# Minibinder variants against an HPt domain-containing protein

The target is an HPt domain-containing protein from Cyclobacteriaceae.

Target sequence: MSKQFKNIDFNKIEEMVEDDVDFRNQLLDAITVAVEELRNTYVRGIEEKSLPTIKQARHKIKPTLGLFDLEKLAVIIGNGKRLLLENGFGDGIDRHKEEFLDAANEVLEEVKQYR

Starting binder sequence: SPKEEVDMLKEDIDDVLENAKDKLVSPEAHKVFVKDVLAIVKKLDEENVSRKELNKLLAKLKKKHEKDLPSQYLAIHMGLLRKYRDAVAAYKAS

All structures here, and all verdicts on whether a mutation helps, harms or preserves binding, are computed rather than measured.

## K62L

What happens when K62, in helix 3 of the starting binder, becomes leucine?

Predicted binding is sharply reduced. The lysine only grazes target D22 and Q26, yet with leucine the binder cannot be placed reliably. Losing a positive charge near the acidic D22 may matter, but such faint contacts do not explain so large an effect.

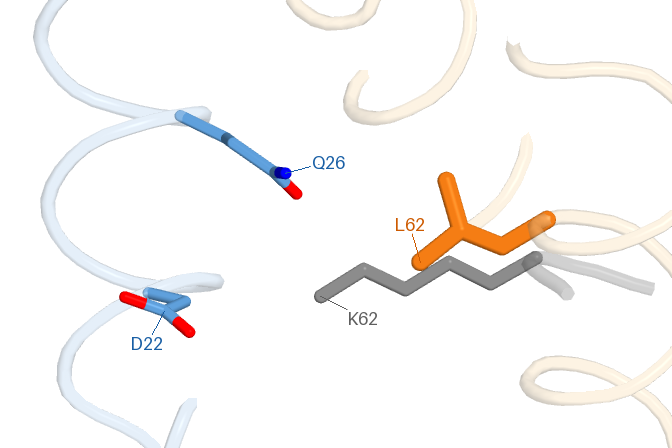
Binder mutation K62L near target D22 and Q26, with the old side chain in gray, the new one in orange and target residues in blue. These views use one predicted model apiece and draw its polar contacts as dashes; the discussion ignores those that don't recur across predictions.

## I76H

How does the binder fare with I76H in helix 4?

The modelled interface deteriorates badly. I76 rests against target A30, L67 and F68, whereas the histidine variant has no dependable binding position. A polar ring probably suits this hydrophobic patch poorly.

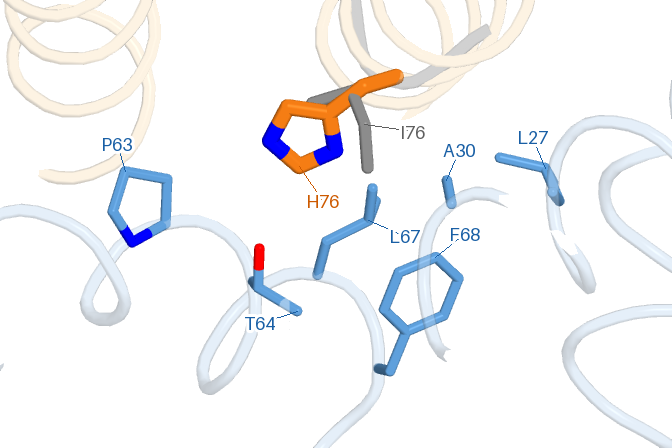
I76H, overlaid on the earlier design's pose, with target L27, A30, P63, T64, L67 and F68.

## N19L

What does N19L, in the binder's first helix, do?

It leaves predicted binding essentially unchanged. Asparagine brushes target K60, and leucine lies more fully against it, presumably along the lysine's hydrocarbon stem. The closer contact brings no clear benefit, so the starting design remains the running best.

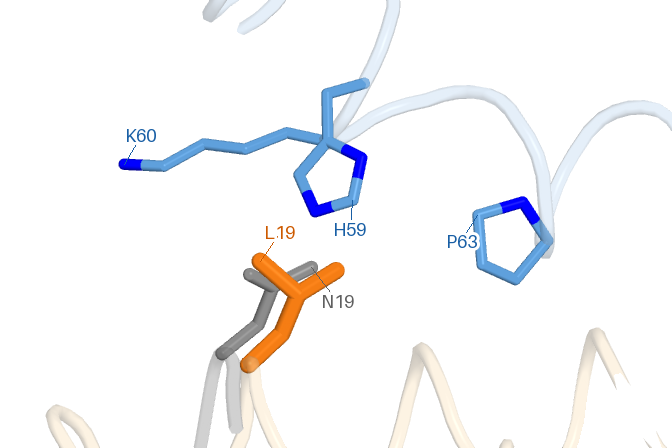
N19L beside target H59, K60 and P63.

## D68Y

What follows when D68Y puts an aromatic ring in binder helix 3?

The modelled interface is about as good as before. Neither side chain keeps up a contact with the target, which is probably why such a different residue is tolerated. The mutation is not kept.

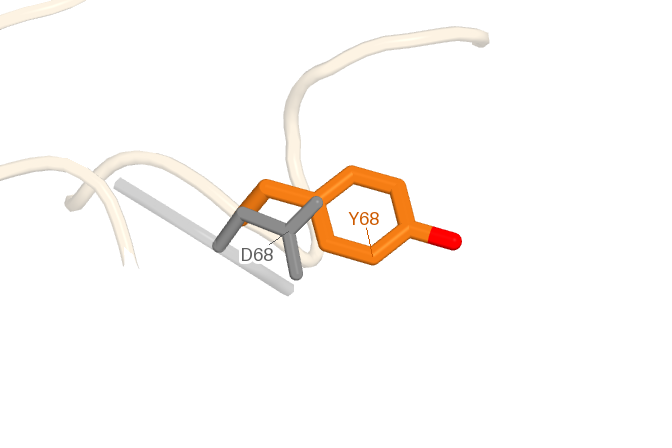
D68Y, with no target residue near enough to be drawn.

## A75Q

How does glutamine compare with alanine at position 75 of binder helix 4?

With A75Q, predicted binding is greatly reduced. The alanine's methyl group nestles among target F23, Q26 and L27, and the variant yields no convincing complex. The longer, polar side chain likely does not fit there.

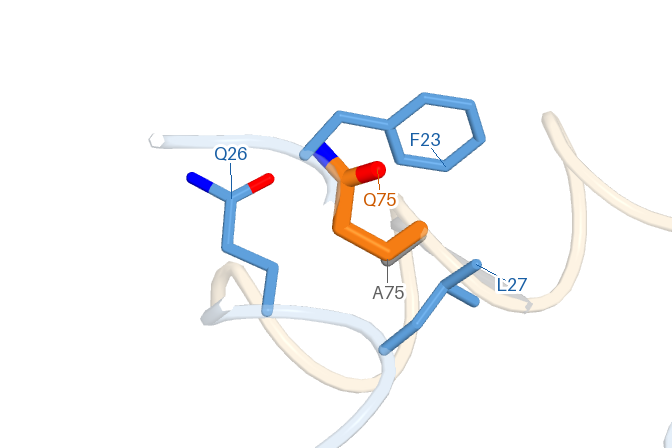
A75Q, superimposed on the earlier design's pose, with target F23, Q26 and L27.

## Y73F

What is the effect of Y73F, which removes a hydroxyl from binder helix 4?

Predicted binding holds roughly steady. Tyrosine leans on target V33 and hydrogen-bonds to target E37, while phenylalanine keeps only the V33 contact. The hydrogen bond therefore seems to add little on balance. The running best retains Y73.

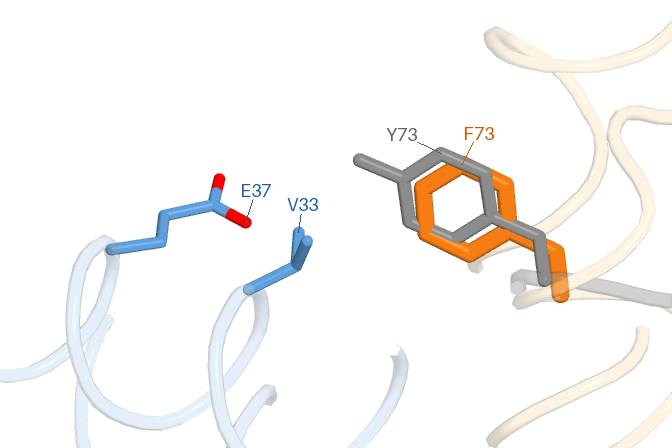
Y73F next to target V33 and E37.

## A75M

What if A75 in binder helix 4 becomes methionine?

The modelled interface deteriorates severely. Alanine's fit against target F23, Q26 and L27 gives way to a complex too uncertain to interpret. Since nonpolar methionine fails as polar glutamine does, size is the likelier problem.

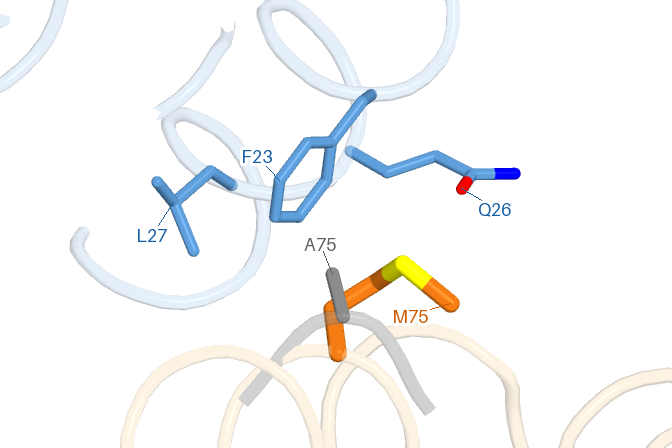
A75M with target F23, Q26 and L27.

## Q72P

How does Q72P, near the start of binder helix 4, affect the design?

Predicted binding is improved. Proline keeps glutamine's contacts with target D29 and A30 and adds target V33. Proline is often comfortable in a helix's first turn, and its compact nonpolar ring plausibly suits the alanine and valine opposite. This variant becomes the running best.

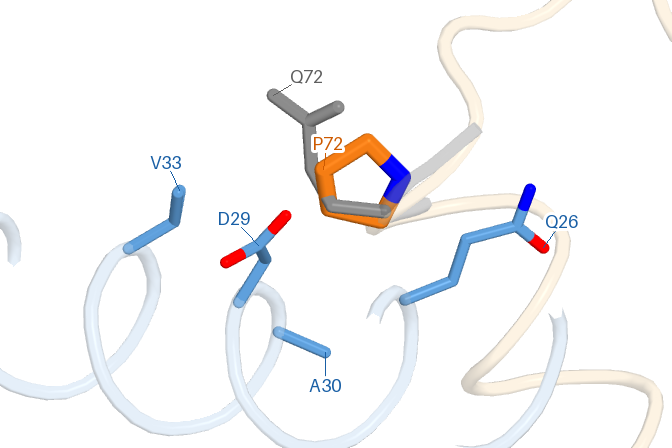
Q72P facing target Q26, D29, A30 and V33.

## K83M

With P72 in place, what comes of K83M in binder helix 4?

A large reduction in predicted binding follows. Lysine hydrogen-bonds to the backbone of target G66 and forms a salt bridge with target D69. Methionine can do neither, and instead touches target K12, M16 and L67. Binder N55 also loses its hydrogen bond to target E18, and binder I76 its packing against target L67. The new contacts apparently cannot replace the polar anchoring, and K83 stays.

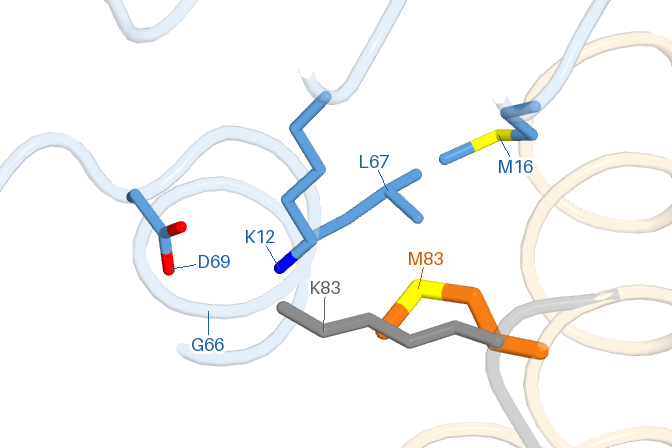
K83M among target K12, M16, G66, L67 and D69.

## I76L

What happens when I76L swaps one isomer for another in binder helix 4?

The modelled interface improves. Isoleucine presses on target A30, L67 and F68, whereas leucine lightly touches these along with target L27 and T64. Binder Y73 also gains packing against target E37. Leucine preserves the hydrophobic character and generally favors helices more, which may help, though the lighter contacts alone do not explain the gain. The running best now carries Q72P and I76L.

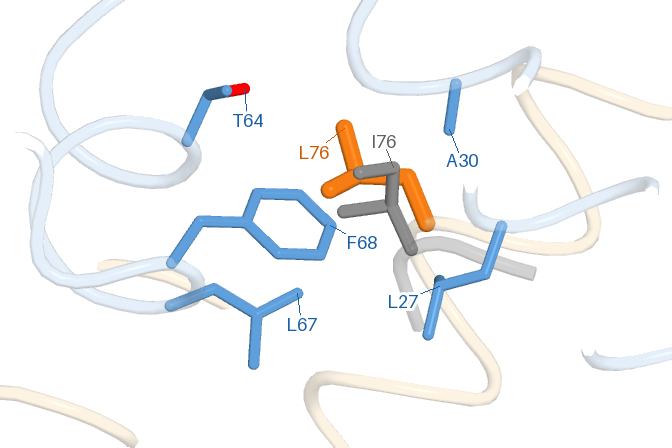
I76L with target L27, A30, T64, L67 and F68.

## G79L

How does the design respond when G79L adds a side chain to binder helix 4?

Predicted binding is reduced. Glycine just skims target M16, F23 and L67, while leucine packs against target M16, L27, L67 and F68. Binder E11, N19 and L76 gain contacts with target K62, K60 and L67, respectively, but binder N55, P72 and Y73 lose contacts with target E18, V33 and E37. The added bulk seems to shift the binder into a less favorable fit, so G79 is retained.

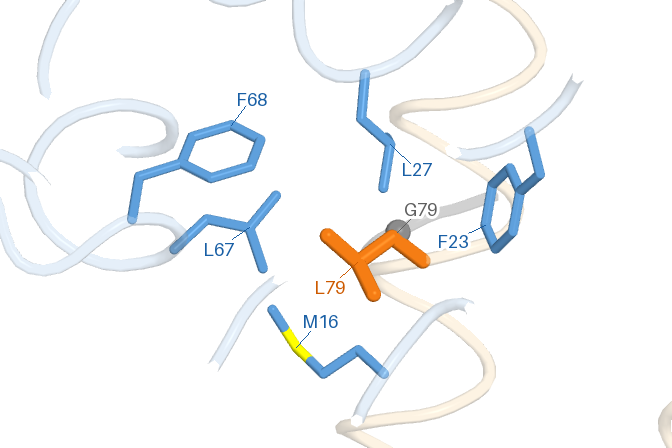
G79L amid target M16, F23, L27, L67 and F68.

## L9R

What results from placing a positive charge in binder helix 1 with L9R?

Predicted binding stays about the same. Leucine has no lasting contact with the target. Arginine reaches target G66, and binder K83 gains a hydrogen bond to the backbone of target L67. These additions appear to be worth little, and the mutation is not carried forward.

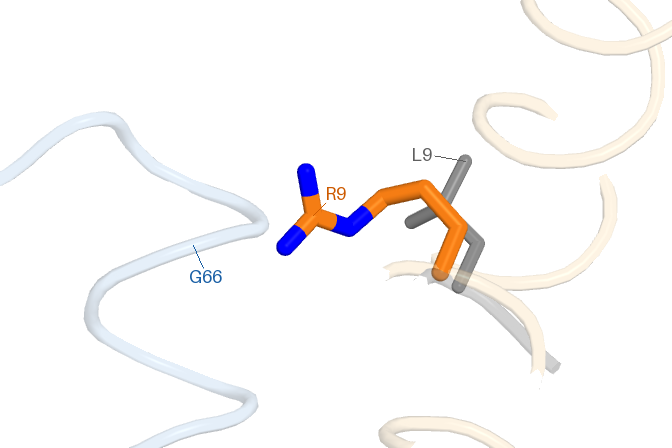
L9R near target G66.

## L80S

How does serine perform in place of L80 in binder helix 4?

The modelled interface deteriorates markedly. Both residues touch target L67, but small, polar serine probably buries much less of it. The variant does gain contacts elsewhere: binder D15 meets target P63, and binder N19 and D22 engage target K60. They evidently do not compensate, and L80 stays.

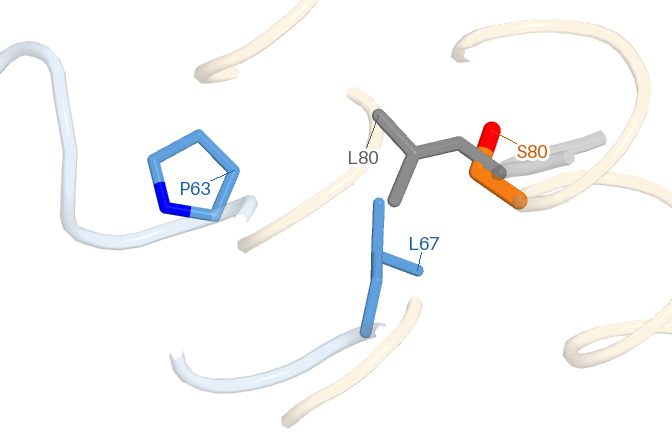
L80S beside target P63 and L67.

## L76H

What does histidine do at position 76 of binder helix 4 when it replaces leucine?

L76H reduces predicted binding. Leucine's light contacts with target L27, A30, T64, L67 and F68 give way to histidine packing against target P63, T64 and L67. Binder E11 gains a salt bridge to target K62, while binder Y73 stops packing against target E37. Together with I76H, this suggests that the site prefers an aliphatic side chain to a polar ring.

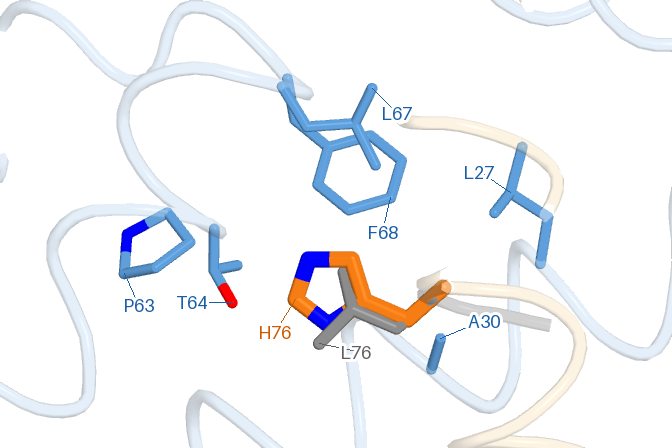
L76H with target L27, A30, P63, T64, L67 and F68.

## K83M in the L76 background

How does K83M in binder helix 4 fare now that the running best includes L76?

Predicted binding is again greatly reduced. Here lysine hydrogen-bonds to the backbone of target G66 and lies against target L67. Methionine contacts target K12, M16 and L67 but gives up that bond. Binder N55 loses its hydrogen bond to target E18, and binder R82 its packing against target M16. Both backgrounds point to a need for the lysine's charged, hydrogen-bonding tip.

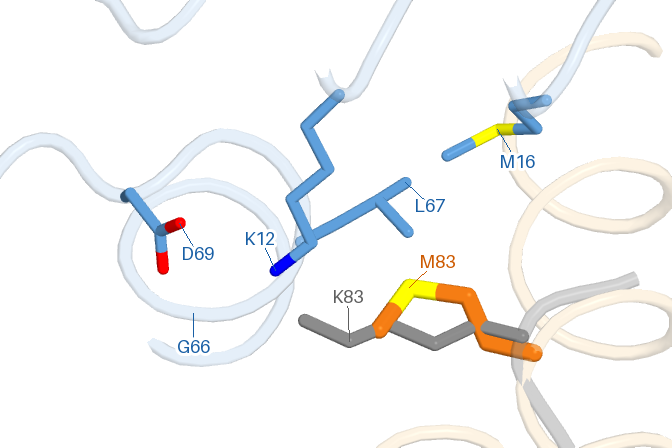
K83M with target K12, M16, G66, L67 and D69.

## R82P

What is the result of R82P, well inside binder helix 4?

The modelled interface deteriorates steeply. Arginine packs against target M16, hydrogen-bonds to its backbone and forms a salt bridge with target E18. Proline sustains none of these. Binder K83 also loses its packing against target L67, although binder L76 settles against target A30. Unlike at position 72, proline here probably disrupts the helix too, so the lost contacts may be only part of the cost.

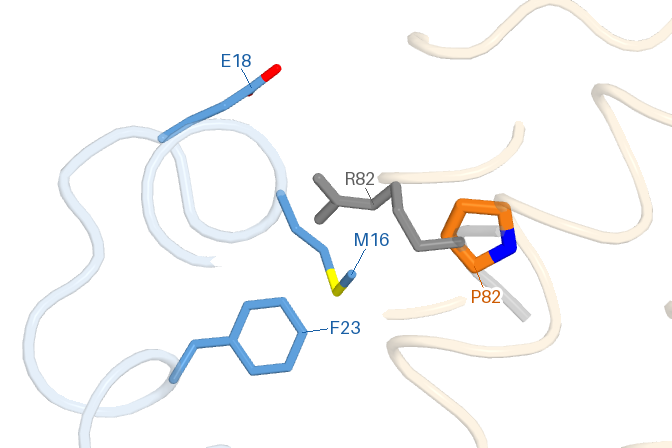
R82P near target M16, E18 and F23.

## E11D

What happens when E11D shortens an acidic side chain in binder helix 1?

Predicted binding is effectively unchanged. Glutamate only just reaches target K62, and aspartate has no persistent target contact, so there was probably little to lose. The running best keeps E11.

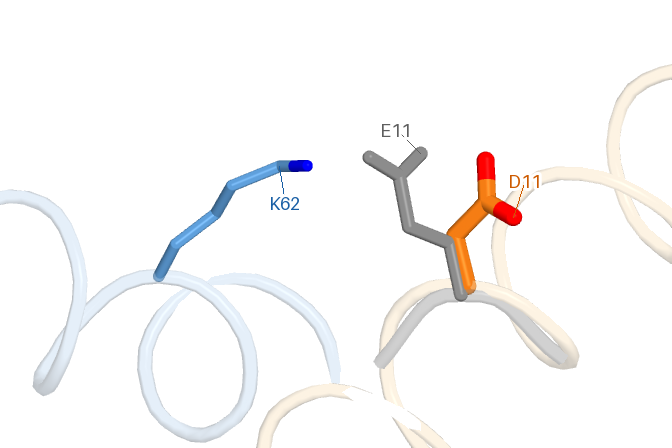
E11D near target K62.

## R51H

How does R51H, in binder helix 3, compare with the running best?

The modelled interface neither improves nor deteriorates appreciably. Arginine makes glancing contact with target E15 and E18, and histidine with E18 alone. A full positive charge seems dispensable here despite the acidic neighbors. The mutation is not adopted.

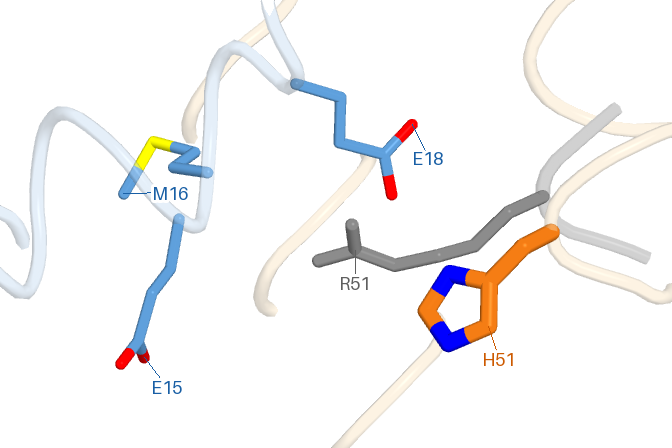
R51H with target E15, M16 and E18.

## V16A

What does trimming a side chain in binder helix 1 with V16A do?

It improves predicted binding. Alanine rests on target P63, as valine does. Binder D15 now packs against P63 too, binder N19 hydrogen-bonds to the backbone of target K60, and binder D22 forms a salt bridge with that lysine. Binder D12 loses its salt bridge to target K62. The smaller, helix-favoring residue may let helix 1 sit closer, though the same new contacts appear with L80S and so cannot guarantee a gain. This variant becomes the running best.

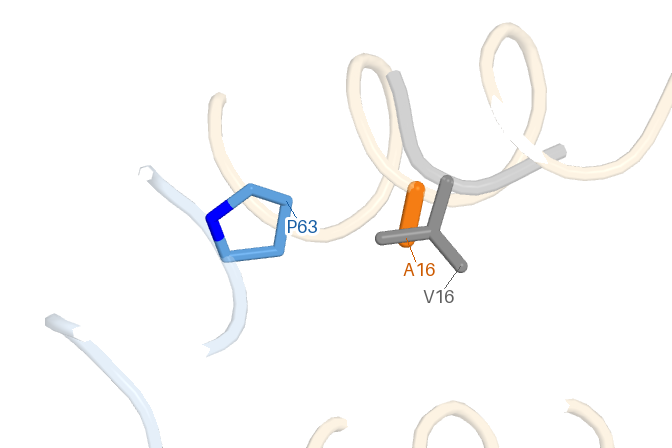
V16A against target P63.

## V16A, Q72P and I76L together

The best design overall carries these three mutations, and its predicted binding is greatly improved over the start.

Final binder sequence: SPKEEVDMLKEDIDDALENAKDKLVSPEAHKVFVKDVLAIVKKLDEENVSRKELNKLLAKLKKKHEKDLPSPYLALHMGLLRKYRDAVAAYKAS

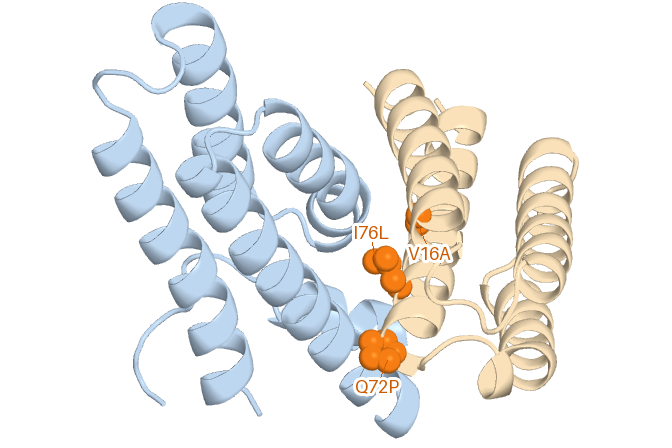
The whole final complex, with the target in pale blue, the binder in pale orange and the side chains that differ from the start as orange spheres.

## What this target wants from a binder

The predictions favor a closely fitted helix 4 against the target's hydrophobic surface of F23, L27, A30, V33 and L67. On the binder, that means proline at 72, a small alanine at 75 and leucines at 76 and 80, with glycine preferred to leucine at 79. Either tyrosine or phenylalanine serves at 73.

Farther along that helix, they favor long, basic hydrogen-bond donors. In the confidently modelled final complex, binder R82 bonds to the backbone of target M16, while binder K83 bonds to the backbone of target G66 and L67 and pairs with target D69. On helix 1, alanine is preferred to valine at 16, opposite target P63, with the acidic binder residues E11 and D15 meeting target K62, and binder D22 meeting target K60.

The predictions disfavor bulk at binder positions 75 and 79, histidine at 76, serine at 80, proline at 82 and methionine at 83, as well as leucine at 62 for reasons that remain unclear. The mutations tried at binder positions 9, 11, 19, 51 and 68 make little difference. Throughout, predicted binding appears to depend more on suitable size and chemistry at the key positions than on simply adding contacts.